A protein surface that mixes charged and greasy side chains poses an awkward chemical problem. A binder has to cover the greasy parts, yet any charge it takes out of water needs a new partner. We meet that problem today on a radical SAM core domain-containing protein from Bacteroidota, with a minibinder of 72 residues.

Here is the target: MQGLIFNIKRYSIHDGPGIRVTFFMKGCPLSCWWCHNPEGISMERETIVQTRRVEEKEFSCNEEVGKDCSIGNIIDILEKDRIFLQQSHGGVTFSGGEPMMQFEFLLEALKACKANGYHTAVDTSGFSTPENYKAVMPFTDLFLFDIKQLDNLKHLEYTGVENSGILDNLKMILKSGKDVMIRIPVIPGKNDDADNLSSARELLSGLKCENLKKICLLPFHKIGKSKYRKFGISYRMNDTEQPSPERMRELKEFFSETGIKVKIGG

And here is the starting binder: DDELLEFLEYLLENHDDDDDARAILRVLYRLFPSANSSDGDHGSFSTFSREEIRDAAEEILEELIEELFRRN

In silico complex, binder last:
Amino acid sequence: MQGLIFNIKRYSIHDGPGIRVTFFMKGCPLSCWWCHNPEGISMERETIVQTRRVEEKEFSCNEEVGKDCSIGNIIDILEKDRIFLQQSHGGVTFSGGEPMMQFEFLLEALKACKANGYHTAVDTSGFSTPENYKAVMPFTDLFLFDIKQLDNLKHLEYTGVENSGILDNLKMILKSGKDVMIRIPVIPGKNDDADNLSSARELLSGLKCENLKKICLLPFHKIGKSKYRKFGISYRMNDTEQPSPERMRELKEFFSETGIKVKIGG
Amino acid sequence: DDELLEFLEYLLENHDDDDDARAILRVLYRLFPSANSSDGDHGSFSTFSREEIRDAAEEILEELIEELFRRN
Repeated sequence: MQGLIFNIKRYSIHDGPGIRVTFFMKGCPLSCWWCHNPEGISMERETIVQTRRVEEKEFSCNEEVGKDCSIGNIIDILEKDRIFLQQSHGGVTFSGGEPMMQFEFLLEALKACKANGYHTAVDTSGFSTPENYKAVMPFTDLFLFDIKQLDNLKHLEYTGVENSGILDNLKMILKSGKDVMIRIPVIPGKNDDADNLSSARELLSGLKCENLKKICLLPFHKIGKSKYRKFGISYRMNDTEQPSPERMRELKEFFSETGIKVKIGG
Repeated sequence: DDELLEFLEYLLENHDDDDDARAILRVLYRLFPSANSSDGDHGSFSTFSREEIRDAAEEILEELIEELFRRN
């Protein structure tokens, strides 16, 4: 069984606890304006033109985005890094676009990782069927779960999908007792208005439980713009600046009112 | 090796209030054989050269430093 992966990040410290290996899977049903991984939107392999410079020479070459990865390939990579994962209480993270878009591969990958003693995390938008989440839950130790916009119309506008099913899935996962870390991308002018922030804080206060481990506030970065150009995708964040460190500290205090631990960054 | 260990000790002393960062830094510190002598070897590191461990530790540390300074 093969999955389509566009990147593998070894020694990752931003994709869950400890030191992890993160597999970035292609396919995403969302079209978020601020997406950092536009290479993960399509379920198809893509070819992009790269220009490289070695001092006085420029080279143009094709780069293929998307490679087949077997379950055995995943395990081989993890075994190579086992000591780092073990010693840091880390593991494996499946991220990218939306890992649930490759549901059958993800399920078998999670099973194999658990069978080999690895801590498993899934970085998800929450946009899949409840049945798919129920199927992966026994083999998933931690969900990194995005909350992007609580206003359904704005969520639809900025991401291409409605948020009601996403919020229902979050509640179901929390009720099951599985560990969750909430990830909130902070996007000035899109989701940092007082109404949305207050709605998010109220929601999370109401969902507080032992297995809701942390709220991670992720500042928007412009780095995604250069990736959009490579894929010929329209960039809709032209006038958006990243939030200041001062603003991020203010939001950390704001969300600390939930009684849930809050962290700036992943 | 000695320069990297000195820097790790500096970071541990100057970020004692960040539990996540300290956990990662302590793991990096344990992975250097020169810091802890050879009596701690359990064969797990015998599949890695000292150069491979150093390269991995430097990569992890670079990303951690960027995160720590970006938050401030």

Every structure and outcome you will hear about is computed, and nothing is measured. At each step a script makes one or more mutations in the parent sequence, meaning the best design so far. Our first parent has no reliably predicted position on the target.

## Step 1: F45V/E67F

Predicted binding by the F45V/E67F variant resembles that of the parent. In its model, V45 in binder helix 3 rests on the target's I83, and F67 in helix 4 lies against the target's H14, K263 and G265. These look like sensible contacts for nonpolar side chains, but they bring no net gain, and the parent offers no trustworthy contacts for comparison. We keep neither mutation.

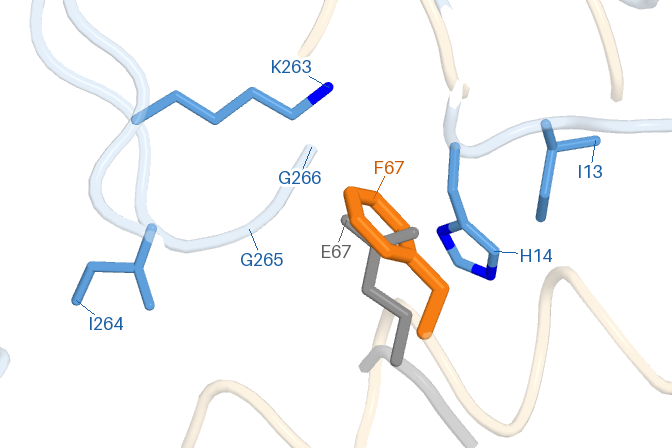
E67F near target residues H14, K263 and G265, with the old side chain gray, the new one orange and the target's residues blue. The close-ups each come from a single predicted structure, whose polar contacts are dashed; the text goes by what most predictions agree on, which may be fewer bonds.

## Step 2: I24F

After I24F, computed affinity for the target is reduced. The mutation puts an aromatic ring in place of a branched side chain in helix 2. The ring may be too bulky, but neither design docks convincingly, so contacts cannot tell us. I24 stays.

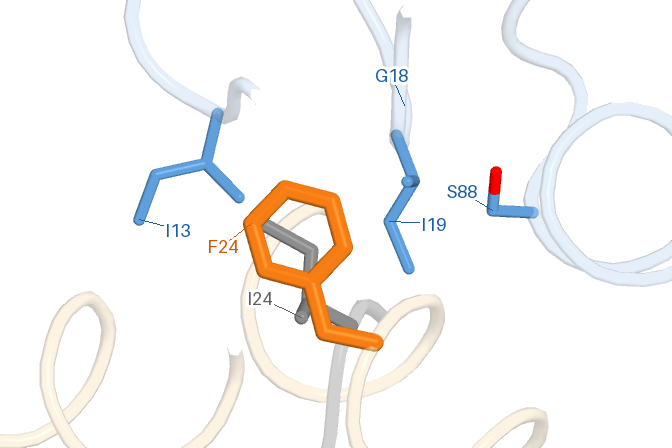
I24F with target residues I13, G18, I19 and S88.

## Step 3: V27H

Predicted affinity after V27H stands below that of the parent. One turn further along helix 2, a small nonpolar side chain becomes a larger, polar ring. Once again the placement is too uncertain to explain the result, and we keep the valine.

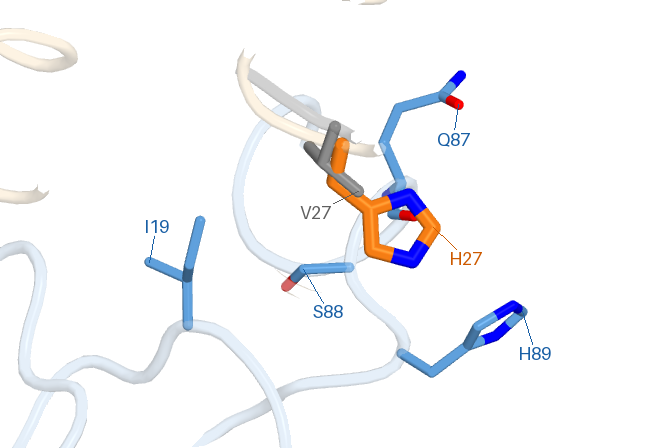
V27H with target residues I19, Q87, S88 and H89.

## Step 4: F48L/I60T

Once F48L/I60T is made, the binder is expected to grip the target more loosely than the parent does. Both mutations remove nonpolar surface, one from a loop and one from helix 4. Without a dependable complex we cannot say which matters, and both are dropped.

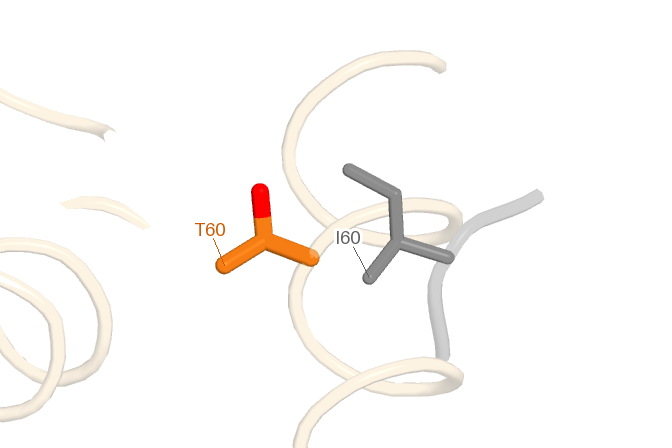
I60T, with the old binder laid onto the new pose and no target residue close enough to draw.

## Step 5: E67Y

Modelled binding by the E67Y variant surpasses that of the parent. Where the glutamate had no settled position against the target, the tyrosine lies on the target's K263. A lysine has a long hydrocarbon stem beneath its charge, and an aromatic ring can cover it, which may be the benefit here.

Remember that phenylalanine reached the same lysine in step 1 without a gain. It came with F45V, though, so we cannot conclude that the tyrosine's hydroxyl makes the difference. E67Y enters the parent sequence.

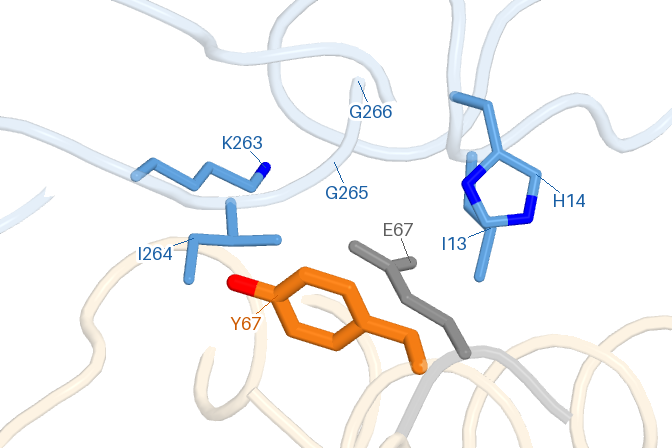
E67Y with target residues I13, H14, K263 and I264.

## Step 6: R71N

With R71N, predicted affinity improves. The arginine, at the end of helix 4, only grazes the target's P245 and R249. The asparagine nestles against the target's I264 and hydrogen bonds to that residue's backbone, while its own backbone bonds to the target's K252. Elsewhere, the backbone of binder D17 gains a hydrogen bond to the target's K261.

A short, neutral amide suits an exposed strand backbone, and removing a positive charge probably helps among these basic residues. We carry R71N forward.

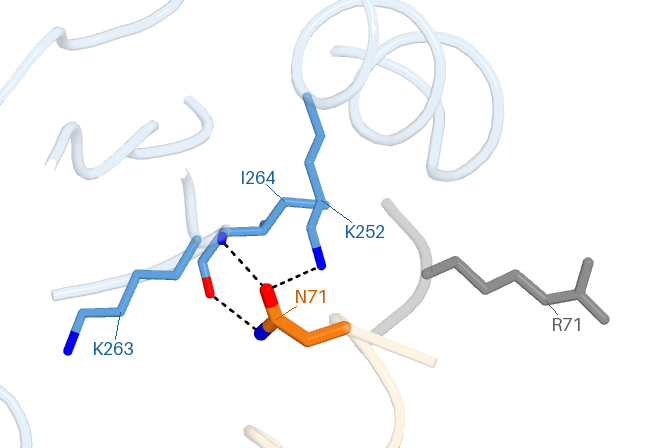
R71N with target residues K252, K263 and I264, the old binder laid onto the new pose.

## Step 7: V27N/F48L

Computed affinity after V27N/F48L falls below the parent's. V27 touches the target's I19, Q87 and S88, whereas asparagine keeps the polar pair and loses the isoleucine. F48 lies on the target's F84, whereas leucine meets the target's K80 instead. Binder residues S44 and F45 also lose touch with the target's I83.

The likely cost is poorer coverage of a hydrophobic patch, though we cannot divide it between the mutations. The parent is unchanged.

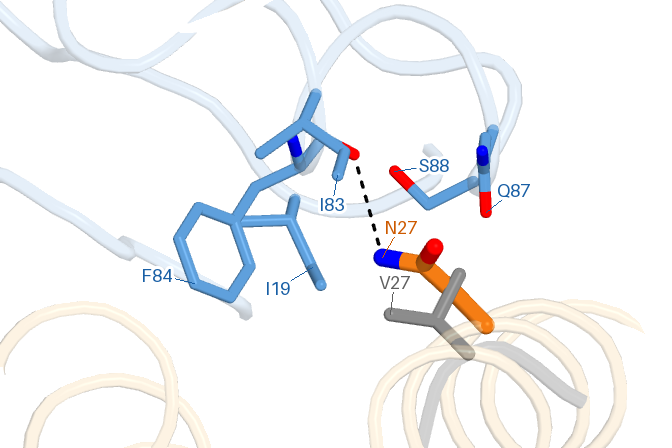
V27N with target residues I19, F84, Q87 and S88.

## Step 8: L12M/A56M

With L12M/A56M, we predict a looser grip than the parent's. Position 12, in helix 1, has no lasting contact with the target as either residue. Position 56, in helix 4, meets the target's Y11 and F84 as either alanine or methionine.

The losses appear elsewhere. Binder F48 leaves the target's F84, and the hydrogen bonds from binder D17 to target K261 and from binder N71 to target I264 disappear. Perhaps methionine props the surfaces apart where alanine fits snugly, although L12M could also disturb the fold. Neither is kept.

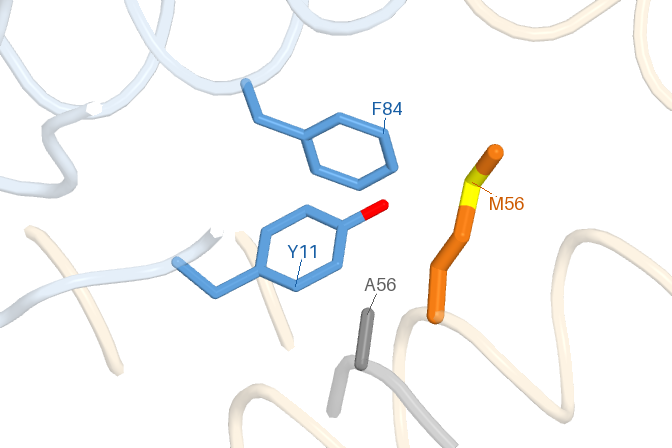
A56M with target residues Y11 and F84.

## Step 9: N72Q

The N72Q variant is predicted to bind much as the parent does. This is the binder's last residue. Asparagine makes no steady contact, and the longer glutamine merely brushes the target's R249, apparently too little to matter. We stay with the parent.

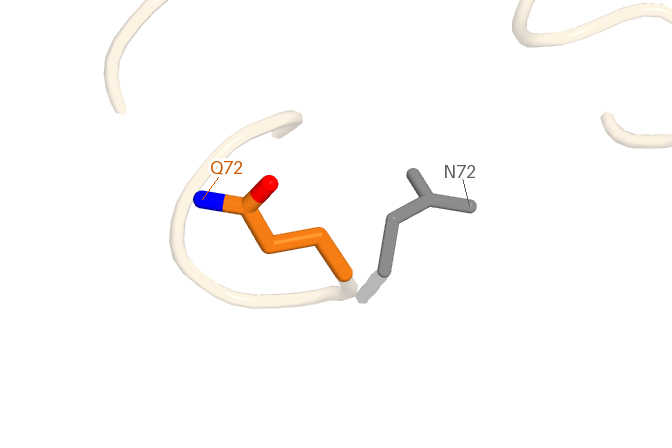
N72Q, with no target residue close enough to draw.

## Step 10: D20E/A23Y

After D20E/A23Y, modelled affinity is essentially unchanged. In the loop before helix 2, D20 touches the target's P17 and forms a salt bridge with its K214. Glutamate keeps both and reaches the target's K263 as well. In helix 2, tyrosine retains the alanine's contact with target S88 and adds target H89.

So we have more contacts and no gain. They may be too exposed to be worth much, or one mutation may offset the other. The pair is not adopted.

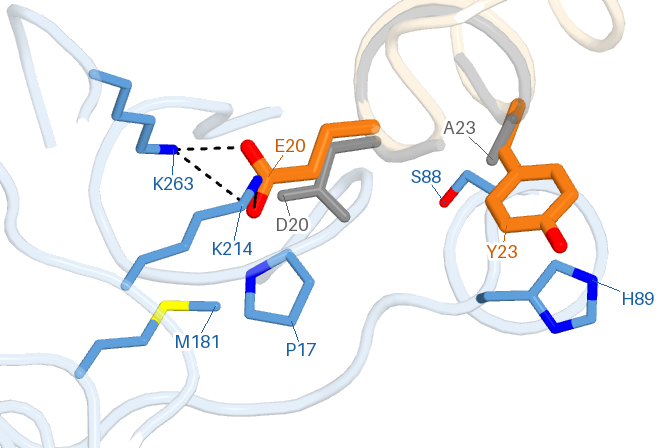
D20E and A23Y with target residues P17, S88, H89, K214 and K263.

## Step 11: D20E/R70L

Predicted affinity after D20E/R70L stands above that of the parent. E20 again bridges the target's K214 and K263, this time giving up the target's P17. In helix 4, R70 makes only glancing contact with the target's H221 and I264. Leucine settles onto the target's P245 and I264, and its backbone hydrogen bonds to the target's R249. Binder F69 also gains contact with that proline and a backbone bond to that arginine, while binder D17 loses its bond to target K261.

Leucine plausibly suits this nonpolar spot better than a charged side chain does. Step 10 makes it tempting to credit R70L, but neither mutation has been tested alone. Both go forward.

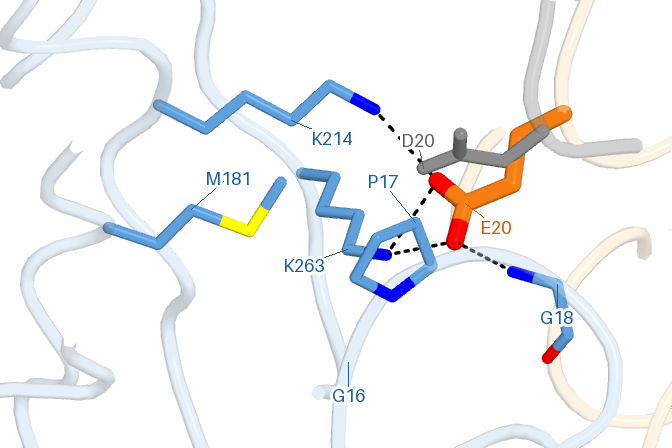
D20E with target residues P17, K214 and K263.

## Step 12: A56E/I60S

Once A56E/I60S is made, the binder is expected to hold the target far more loosely. In the parent, A56 and I60 both press on the target's aromatic Y11 and F84. The variant no longer has a credible docked position at all.

The chemistry suggests why. Glutamate would bring a charge against those rings, and serine would take away much of their nonpolar cover. Either could be responsible, and we discard both.

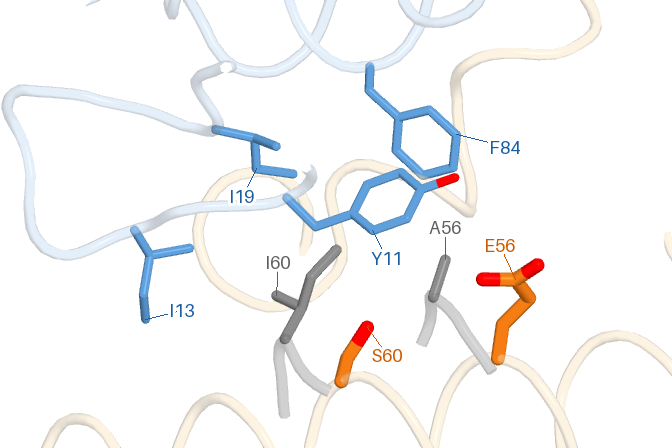
I60S and A56E with target residues Y11, I13, I19 and F84, the variant laid onto the earlier design's pose.

## Step 13: A23P/L31I

Computed binding by the A23P/L31I variant exceeds the parent's. Both helix 2 positions keep their partners, with residue 23 on the target's S88 and residue 31 on its F84. What changes is the preceding loop, where binder D19 gains salt bridges to the target's K214 and K261, and binder E20 now lies against that same K214.

Proline near the start of the helix may steer the acidic loop toward the lysines, or isoleucine may shift how the helix sits. The local contacts do not settle it. Both mutations join the parent.

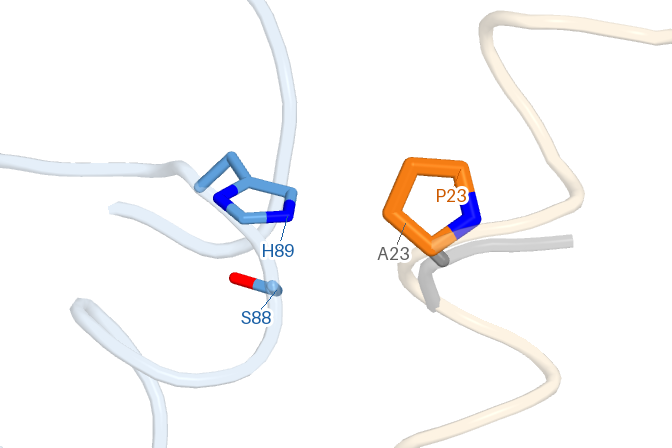
A23P with target residues S88 and H89.

## Step 14: L64V/N71S

After L64V/N71S, predicted affinity is greatly reduced. L64, in helix 4, rests on the target's I13, which the shorter valine hardly reaches. N71 hydrogen bonds to the target's K252 and the backbone of its I264, while serine only skims them. Binder D19 also loses target K214, binder Y67 leaves target K263, and binder F69 loses its bond to target R249.

Each replacement keeps the general character of the original but shortens it, so reach seems to matter at one or both positions. We keep L64 and N71.

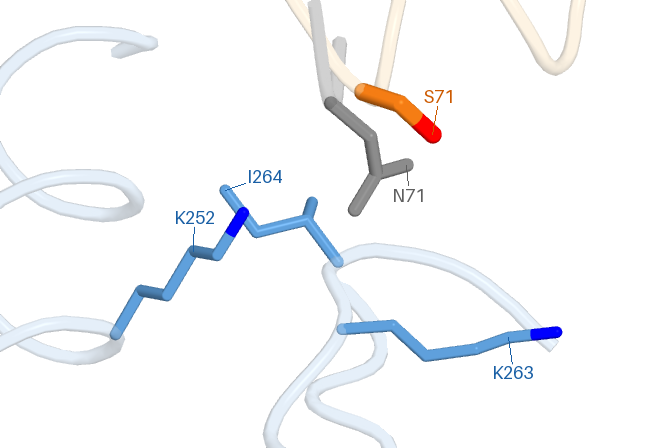
N71S with target residues K252, K263 and I264.

## Step 15: V27A/R30H/F32L/N72Q

Modelled affinity after V27A/R30H/F32L/N72Q rises above the parent's. In helix 2, alanine at 27 keeps the target's Q87 and S88 but gives up its I19 and F84. Histidine at 30 leans on the target's Q87, where arginine made a hydrogen bond. Position 32 has no steady target contact before or after, and position 72 still just brushes the target's R249. Meanwhile binder I31 gains the target's I83 and Q87, binder F48 gains its K80, and binder F45 loses its F84.

A smaller residue at 27 may let the helix settle closer. Notice that alanine loses the target's I19 just as asparagine did in step 7, so that contact looks dispensable. N72Q made no difference alone, which points toward the other mutations without singling one out. All are kept.

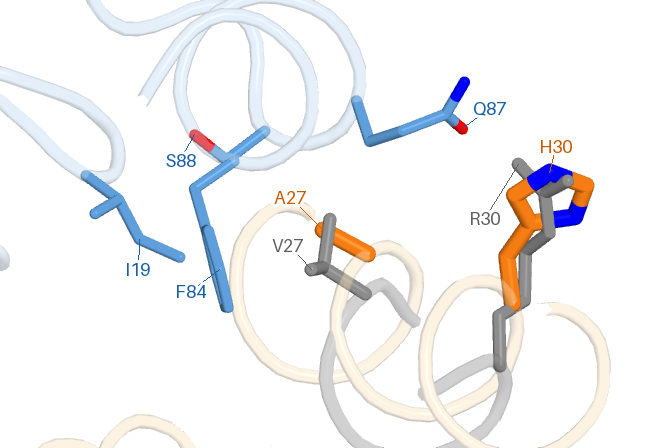
V27A and R30H with target residues I19, F84, Q87 and S88.

## What this target asks of a binder

That variant is the best design overall, with a confidently modelled interface and far better predicted binding than the start. It carries D20E/A23P/V27A/R30H/L31I/F32L/E67Y/R70L/R71N/N72Q.

Here is its sequence: DDELLEFLEYLLENHDDDDEARPILRALYHILPSANSSDGDHGSFSTFSREEIRDAAEEILEELIEYLFLNQ

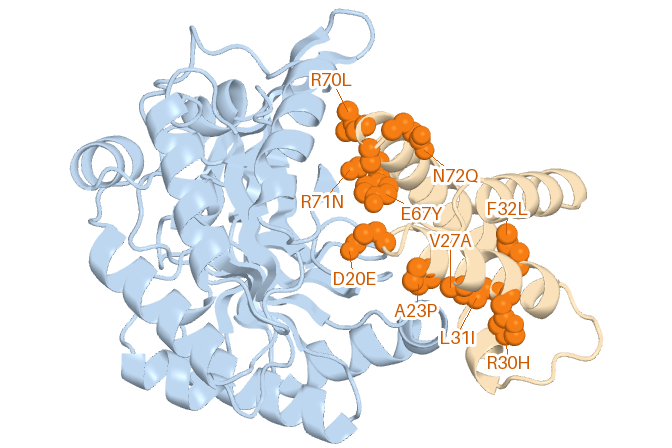
The whole final complex, with the target pale blue, the binder pale orange and the side chains that differ from the start as orange spheres.

The predictions favor a nonpolar center over the target's Y11, I13, I19, I83 and F84. The binder supplies it with aliphatic residues at 24, 31, 60 and 64, a small alanine at 56, and phenylalanines at 45 and 48. Beside it, a small residue at 27 faces the target's Q87 and S88.

Around that center, the models favor acidic residues at binder positions 19 and 20 for the target's K214, K261 and K263, and the binder's E63 pairs with the target's K9 and H14. At the end of helix 4, they favor tyrosine at 67 on the target's K263, leucine at 70 on its P245 and I264, and asparagine at 71 bonding to its K252 and the backbone of its I264.

They disfavor phenylalanine at 24, histidine at 27 and arginine at 71. With less certainty, because these mutations come in pairs, they also argue against arginine at 70, leucine at 48, bulk or charge at 56, small polar residues at 60, and shorter side chains at 64 and 71.